The target is the bacterial flagellar secretion chaperone FliS.

Target sequence: MNPRLSDTQSRAQRAYQESRIRGADPQELLAILYEGLLQSVRDGQHALREQRWEDAQLALSKARRIVTYLSNSLREEGGEITKQLRPLYAFCFENIGRASLEQAPGLLDGVIKVVGELSGAWAAIARDGQPSPAHAPDTHSP

Starting binder sequence: MEEKELEEFLRTIKSLGLGKDEEELRKFFKSFKKLAKMLENGEFSEEDAELFEEVFKVFKKLISNKKFRKLLFA

This is the structural model for those sequences.
Amino acid sequence: MNPRLSDTQSRAQRAYQESRIRGADPQELLAILYEGLLQSVRDGQHALREQRWEDAQLALSKARRIVTYLSNSLREEGGEITKQLRPLYAFCFENIGRASLEQAPGLLDGVIKVVGELSGAWAAIARDGQPSPAHAPDTHSP
Amino acid sequence: MEEKELEEFLRTIKSLGLGKDEEELRKFFKSFKKLAKMLENGEFSEEDAELFEEVFKVFKKLISNKKFRKLLFA
């Protein structure tokens, strides 16, 4: 059974709700979302190159929904960093849409670079971080 | 003004205990705004690799701090 766009988004929503109940860091949610976004963009690009148009549309639609979620999740308390992240998300959103509409996989090169850098930053946290469900006993202090 | 924004950024980062290299942070702030503006204009080229590296090197340091991450995303 293949994972679906809704499966990734649903897992992220459940992880967020569970982290509030169990005290786990919501940053695990962000790592999942960035990883899913990067994979969706790469899948879409690969599908475009193989002229698998429906597969590309599905993957790139999922990617844009993840970008929208990330953009809407930014806090204004982040100040200047939040202000500068918005253009990065807007760039991704626009070029993912254009790549799908114009069937132009090259438009995704910049998106993969931006998302790859962001994903790599959160992946390092998840690898080393305390919010791993297997390694967060101090946040669950039974 | 950009100078006000820079000073506010530095104050915030320092309040989180992260501001030991102020010159690195000043360069990061300017480079991040430049990168964001470049992408906002739809620009992306190989010449920007150094700008990306400079920005995301510091960005990764900042988000390694839990308080900084919570500032951006609950």

All structures and binding outcomes described here are computed rather than measured.

With F9M+F28Y+K33I introduced, the binder's predicted affinity holds steady. Binder M9 extends its reach from the target's I81 to E80 and Q84, while Y28 loses hold of I81 and I33 lies against Q84 as the lysine did. Gains and losses may offset each other. The starting design remains the parent sequence, the best so far and the basis of the next mutant.

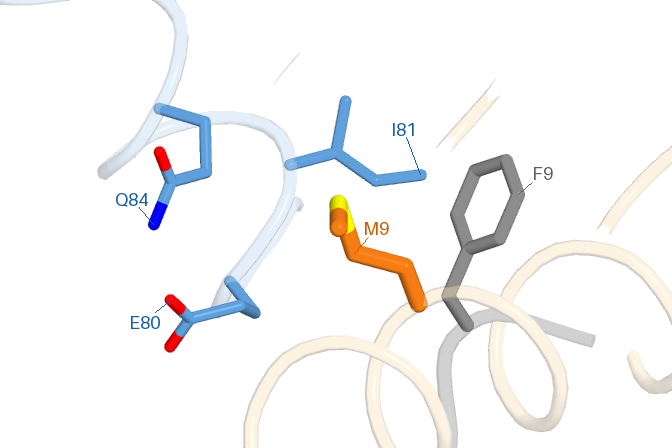
F9M is shown near target E80, I81 and Q84, with the old side chain gray, the new one orange and target residues blue. Only one of the repeated predictions is pictured each time, with dashes for its possible hydrogen bonds; some don't hold up in repeat predictions, and the text doesn't count them.

The F44Y+F52L mutant is predicted to bind tighter than the parent sequence. In the binder's loop, Y44 keeps the target's G110 and K113 and adds F91. On helix 3, L52 retains target K113 and V114 and reaches E117, while nearby binder F56 gains target L88. The smaller leucine may let this helix settle more closely, though neither substitution is tested alone. Both are carried forward.

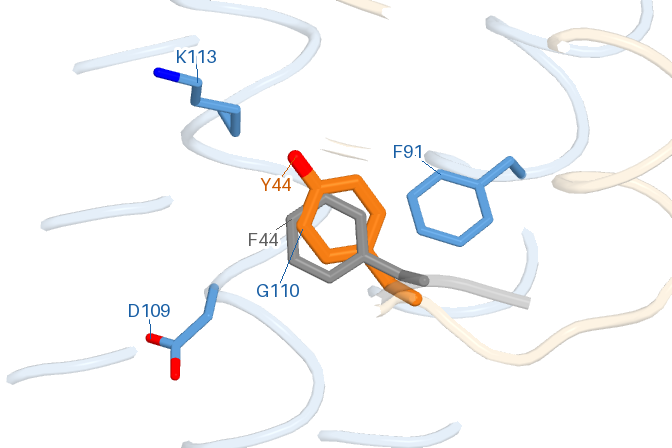
F44Y is shown with target F91, D109, G110 and K113.

Predicted affinity after L39F+F56Y stands far below that of the parent sequence. Binder F39 adds the target's P87 and V114 to L88 and F91, but binder Y44 loses target G110 and K113, suggesting that the ring crowds the loop. Y56 keeps its former partners, yet brings a hydroxyl toward the target's nonpolar L88 and L118, where it may be costly to bury.

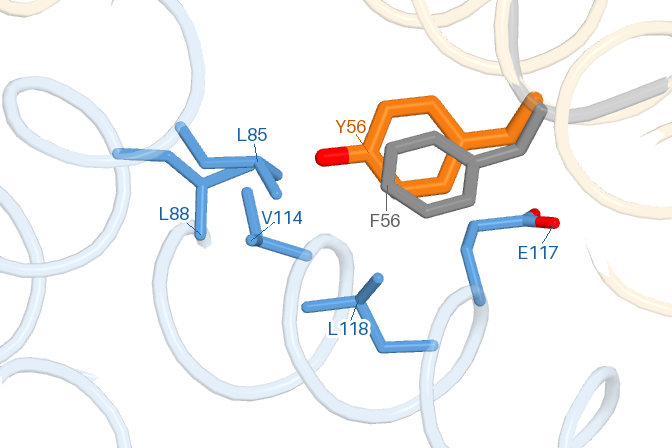
F56Y is shown with target L85, L88, V114, E117 and L118.

In the predictions, L39A+A49S+F68M seems not to matter for binding, and the parent sequence is kept. Even alanine at binder position 39 reaches the target's L88 and F91, and binder L35 now meets L88 too, perhaps making up for the lost bulk. M68 preserves the contact with target I81, and position 49 only grazes target K113 before and after.

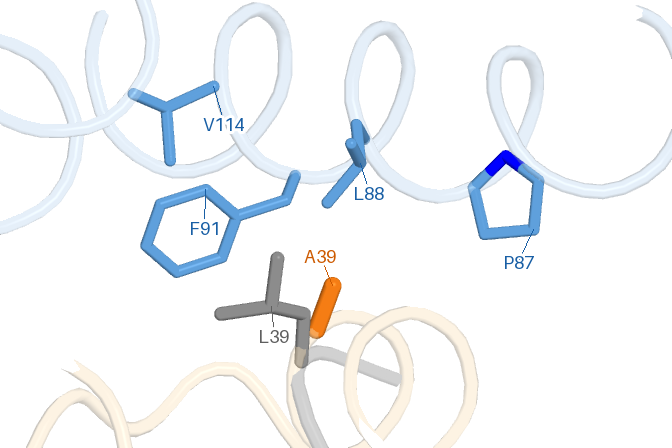
L39A is shown with target P87, L88, F91 and V114.

If E40W+Y44H+K70E+L71Q is introduced, binding is predicted to weaken sharply. Binder W40 moves from the target's P87 to F91 and E94, while H44 gives up the tyrosine's contacts with F91, G110 and K113. On helix 4, E70 and Q71 lose their backbone hydrogen bonds to target R75 and G78, respectively. Two separate regions loosen together, so no single substitution can be blamed.

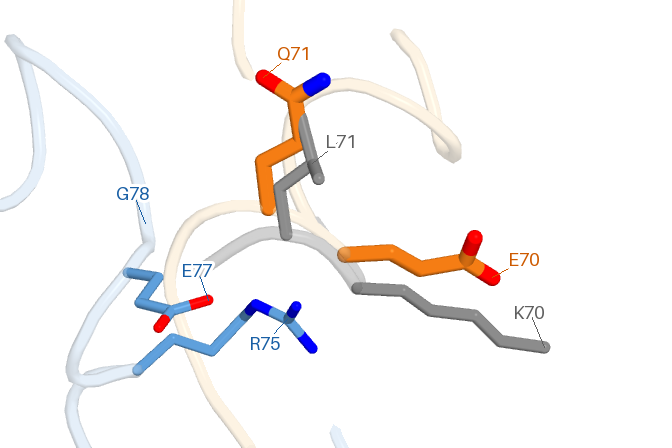
L71Q and K70E are shown with target R75, E77 and G78.

For F32I+Y44F+F56L+A74Q, binding is expected to decrease greatly relative to the parent sequence. Binder F32 spans the target's I81, Q84, L85 and L88, whereas I32 touches only Q84. L56 also falls short of target L88, F44 loses target K113, and Q74 merely brushes the surface. Shortening both central aromatic side chains probably leaves the target's nonpolar patch poorly covered.

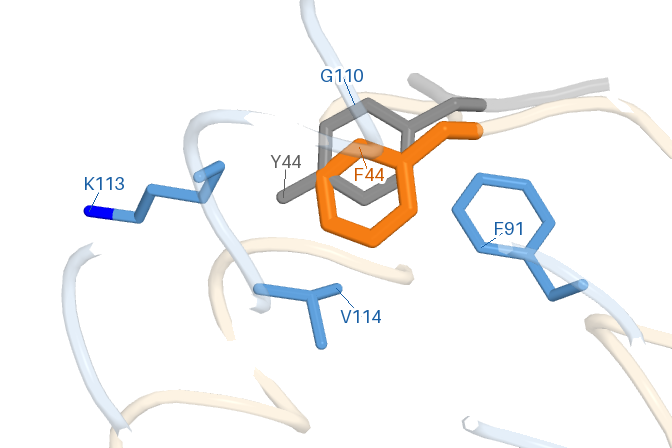
Y44F is shown with target F91, G110, K113 and V114.

With L39H+E40S introduced, predicted affinity falls. Binder H39 still meets the target's L88 and F91, but sets polar ring nitrogens against them, while the short S40 lets go of target P87. Since alanine was tolerated at position 39, polarity or ring shape is a likelier problem there than the loss of leucine itself, though S40 may share the cost.

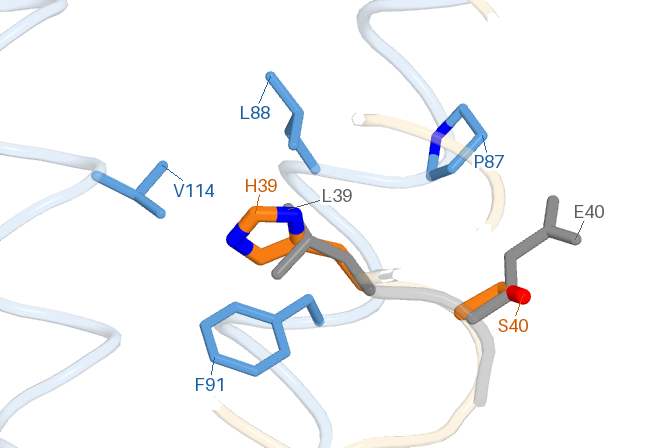
L39H and E40S are shown with target P87, L88, F91 and V114.

The E5Q+L39Q+F56H+L72F mutant is predicted to bind far more weakly than the parent sequence. Its placement on the target is too uncertain for new contacts to be read. In the parent, binder L39 and F56 flank the target's L88, and L72 rests against I81 and L85. Making the first two polar and enlarging the third plausibly disrupts this nonpolar center.

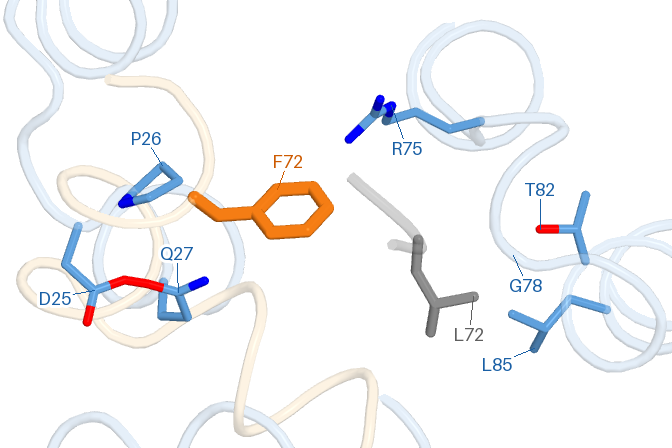
L72F, with the mutant laid onto the parent's pose, is shown with target D25, P26, Q27, R75, G78, T82 and L85.

Predicted affinity after F9I+F56M stands below that of the parent sequence. Binder I9 loses the phenylalanine's contact with the target's I81. M56 keeps target E117 and L118 but, like leucine before it, misses L88. Methionine is suitably nonpolar, so the broad phenyl ring may be what this site needs, although the change at position 9 could also contribute.

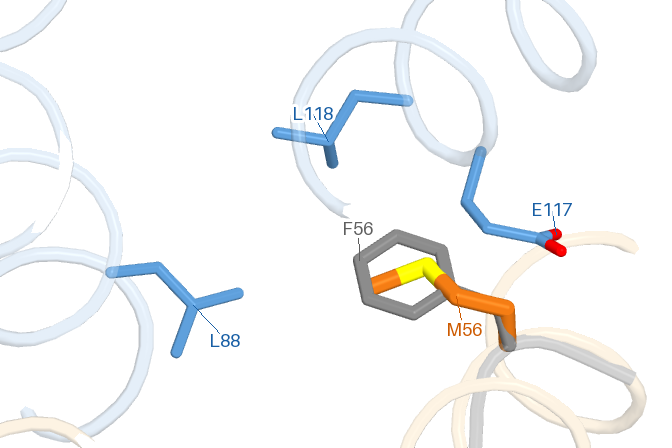
F56M is shown with target L88, E117 and L118.

In the predictions, F29M+F32H+L39I seems to hurt binding severely. Binder H32 touches the target's Q84 and P87 but abandons the nonpolar I81, L85 and L88. The branched I39 trades target F91 for P87, while M29 stays beside target E80. As with isoleucine at position 32, a large decline accompanies the loss of the phenylalanine's hydrophobic contacts.

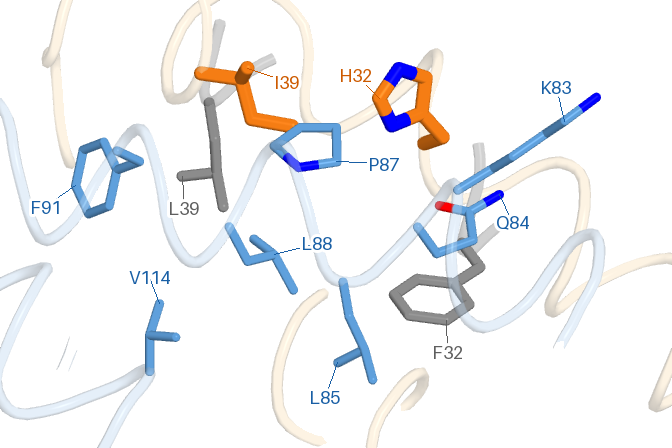
F32H and L39I are shown with target K83, Q84, L85, P87, L88, F91 and V114.

If F9V+F59V+L71F is introduced, binding is predicted to become much weaker. Binder F59 reaches the target's W122, but V59 makes no lasting contact. F71 remains near target E77 and G78 without the backbone hydrogen bond to G78. Although V9 still meets target I81, binder F28 and F32 both lose it. A cavity left at position 59 may let the surrounding side chains shift.

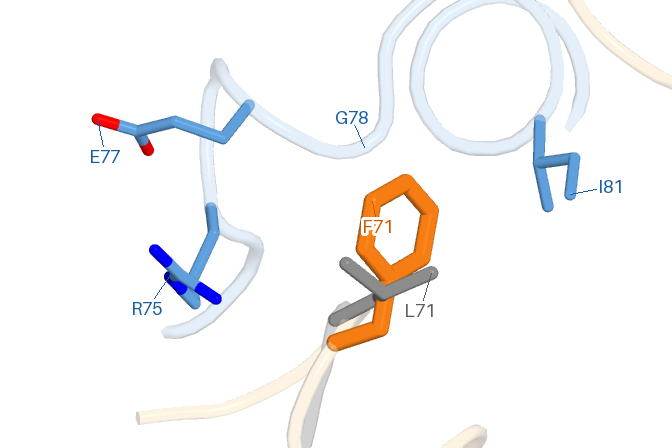
L71F is shown with target R75, E77, G78 and I81.

For I13M+I63L+A74P, binding is expected to increase relative to the parent sequence. Binder P74 now rests against the target's S73, and proline may stiffen the binder's tail. M13 has no persistent target contact, and L63 sits more loosely by target W122 and I125 than isoleucine did. Elsewhere, binder F59 trades target W122 for L85, and R69 picks up W122. These mixed changes do not clearly explain the gain. All three substitutions enter the parent sequence.

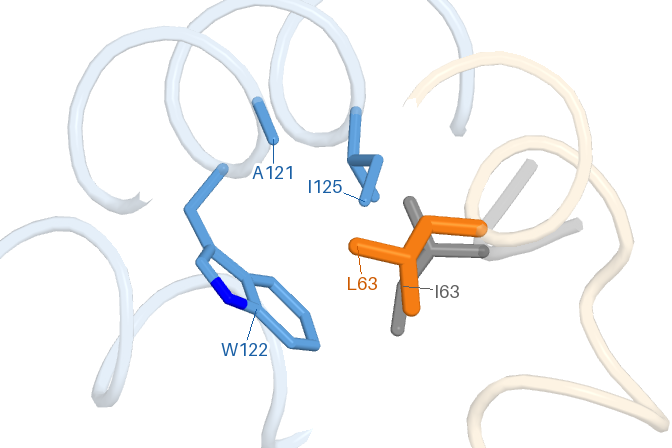
I63L is shown with target A121, W122 and I125.

With F29M+A36S+Y44F+S64K introduced, predicted affinity rises. Binder S36 keeps alanine's contacts with the target's Q84 and P87 and adds hydrogen bonds to the side chain and backbone of Q84, a good use of a small polar residue in a close space. M29 reaches target I81 as well as E80. Binder K33 gains a salt bridge to target E80, and the G42 backbone bonds to target N95.

F44 covers the same target residues as tyrosine, so the hydroxyl appears dispensable, and K64 has no stable target partner. M29 and F44 each appeared earlier in mutants predicted to be much weaker, which shows how companions can mask a usable substitution. The four are carried forward together, with none individually credited.

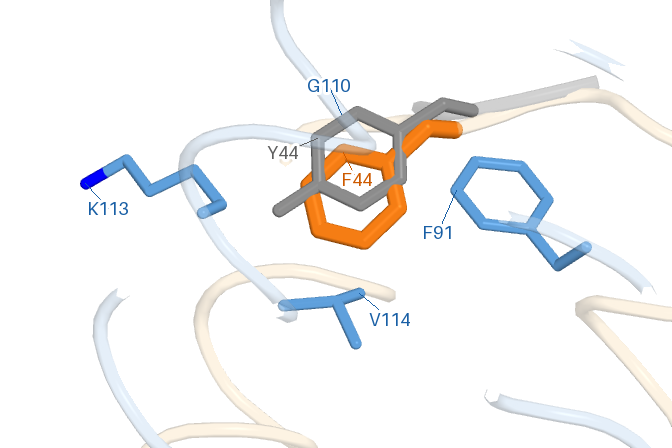
Y44F is shown with target F91, G110, K113 and V114.

The E5Q+K33I mutant and the parent sequence are predicted to bind about equally. Binder Q5 removes a like-charge pairing with the target's E80, while I33 gives up the salt bridge to E80 and still touches Q84. The effects may cancel, or both may be small because water screens charges at the rim. Neither substitution is kept.

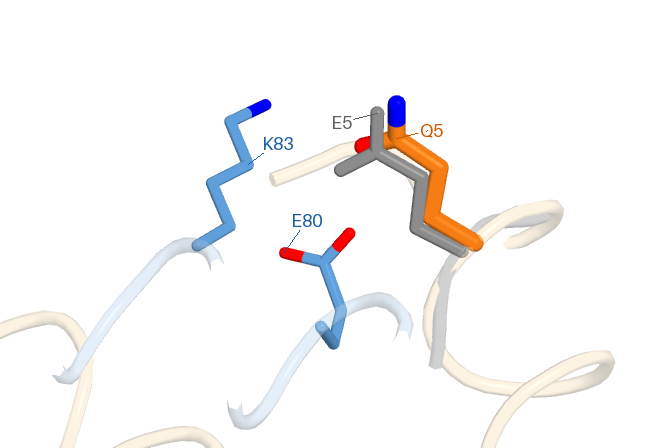
E5Q is shown with target E80 and K83.

Predicted affinity after S36A+L52F+F56L+L63G stands far below that of the parent sequence. Binder A36 cannot hydrogen-bond through its side chain to the target's Q84. F52 reaches target L88 and L118 as L56 withdraws from L88, but moving the ring evidently does not rescue the mutant. G63 gives up the leucine's contact with target W122 and most of that with I125, and glycine may also destabilize helix 3.

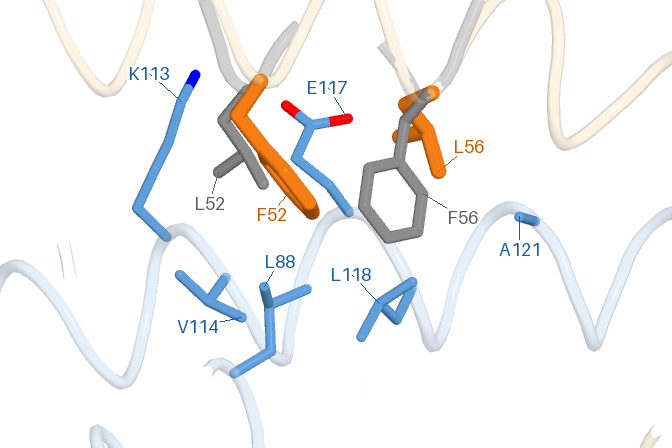
L52F and F56L are shown with target L88, K113, V114, E117, L118 and A121.

In the predictions, M29F+S36A+L52F+P74A seems to hurt binding greatly. All four restore starting residues. Binder F29 loses the target's I81 and A36 loses the hydrogen bonds to Q84, while the links to target E80 from K33 and to N95 from G42 also vanish. F52 touches the same residues as leucine, and A74 gains a backbone bond to target S73. The result supports the four parent residues as a group without ranking them.

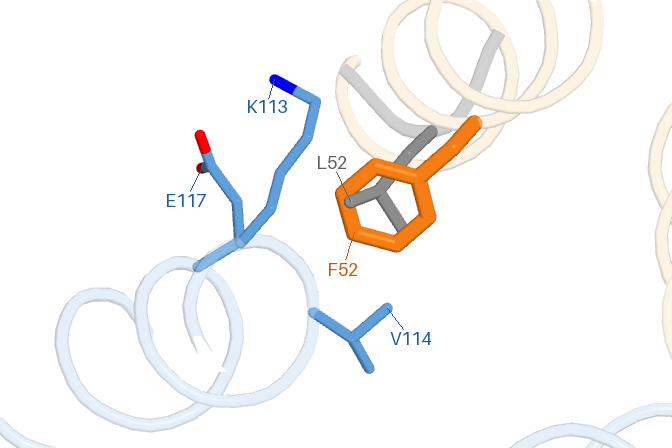
L52F is shown with target K113, V114 and E117.

If K4E+E5Q is introduced, binding is predicted to stay about the same, and the parent sequence stands. Binder position 4 has no regular target contact with either charge, and Q5 lies against the target's E80 as glutamate did. With K33 now intact, removing the like-charge pairing still brings no evident gain.

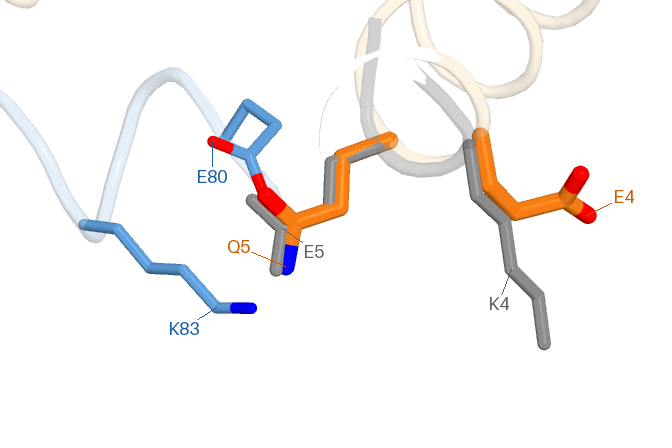
E5Q and K4E are shown with target E80 and K83.

For E5Q+A49S, binding is expected to stay level with the parent sequence, which is again retained. Binder Q5 remains beside the target's E80, and S49 only skims K113, where alanine had no consistent contact. Both positions appear peripheral enough to accept mild changes.

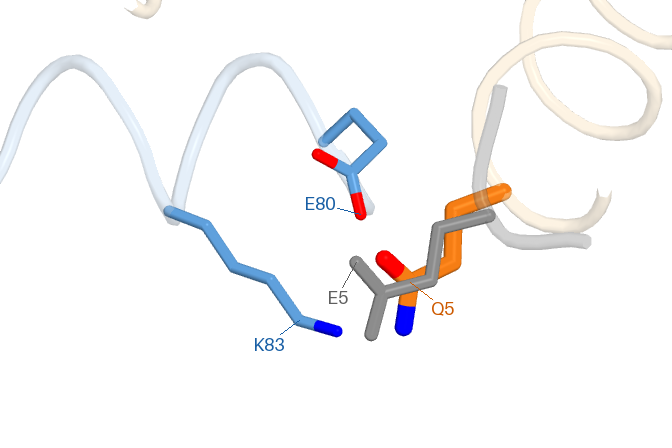
E5Q is shown with target E80 and K83.

With E5L+E53I+F68K+L71R introduced, predicted affinity falls steeply. No reliable bound arrangement emerges, so only the parent's contacts offer clues. There, binder E5 lies by the target's E80, E53 forms a salt bridge with K113, F68 covers I81, and L71 lies along E77 with a backbone bond to G78. Placing charges at the nonpolar positions 68 and 71 may unseat helix 4, and the lost salt bridge could add to the cost.

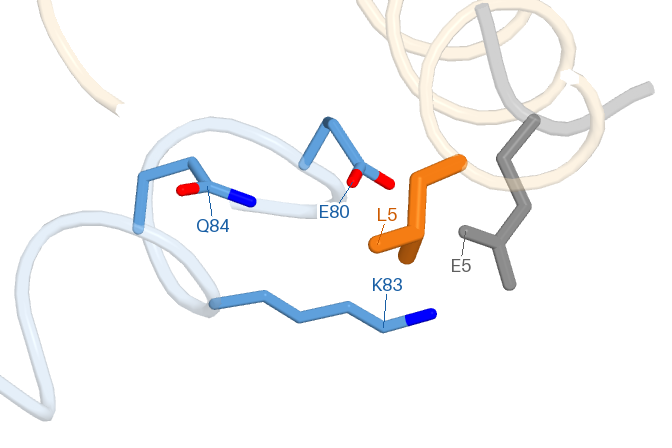
E5L is shown with target E80, K83 and Q84.

The best design overall is the parent sequence established by F29M+A36S+Y44F+S64K. It differs from the start by I13M+F29M+A36S+F52L+I63L+S64K+A74P, has a confidently modelled interface, and is predicted to bind far better than the starting design.

Final binder sequence: MEEKELEEFLRTMKSLGLGKDEEELRKFMKSFKKLSKMLENGEFSEEDAELLEEVFKVFKKLLKNKKFRKLLFP

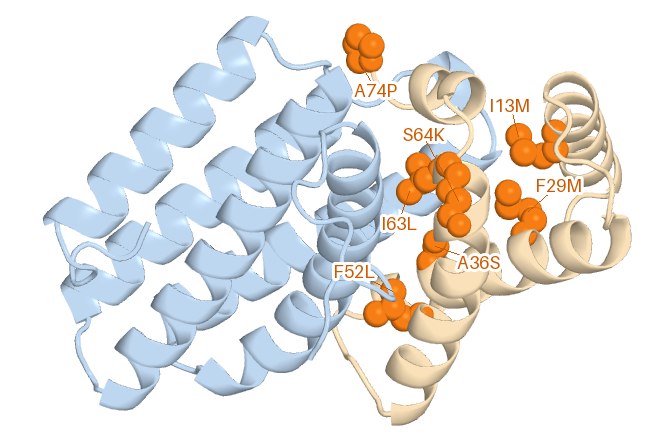
The final complex is shown with the target pale blue, the binder pale orange and side chains that differ from the start as orange spheres.

The predictions favor a binder that covers the target's I81, L85, L88 and L118 with large nonpolar side chains. Phenylalanine is preferred at binder positions 32, 56 and 59, as every mutant replacing one of them fares worse, although always with other substitutions present. Position 39, facing target L88 and F91, suits leucine and tolerates alanine. Position 44 suits phenylalanine or tyrosine against target F91, G110 and K113, and leucine is favored at 52, beside target V114.

Around this center, the predictions favor the combination of M29 by target I81, S36 hydrogen-bonded to target Q84, L63 by target W122 and I125, and P74 in the tail. The binder's 70 to 72 segment should keep its backbone bonds to target R75 and G78, with leucine at 71 and 72 and a nonpolar residue at 68. Charge appears to matter little at binder positions 4 and 5, and the salt bridge from K33 seems optional.

The changes the predictions disfavor are shrinking the central phenylalanines or making them polar, putting rings, polar groups or isoleucine at position 39, and replacing the nonpolar contact residues of helix 4 with polar or charged ones.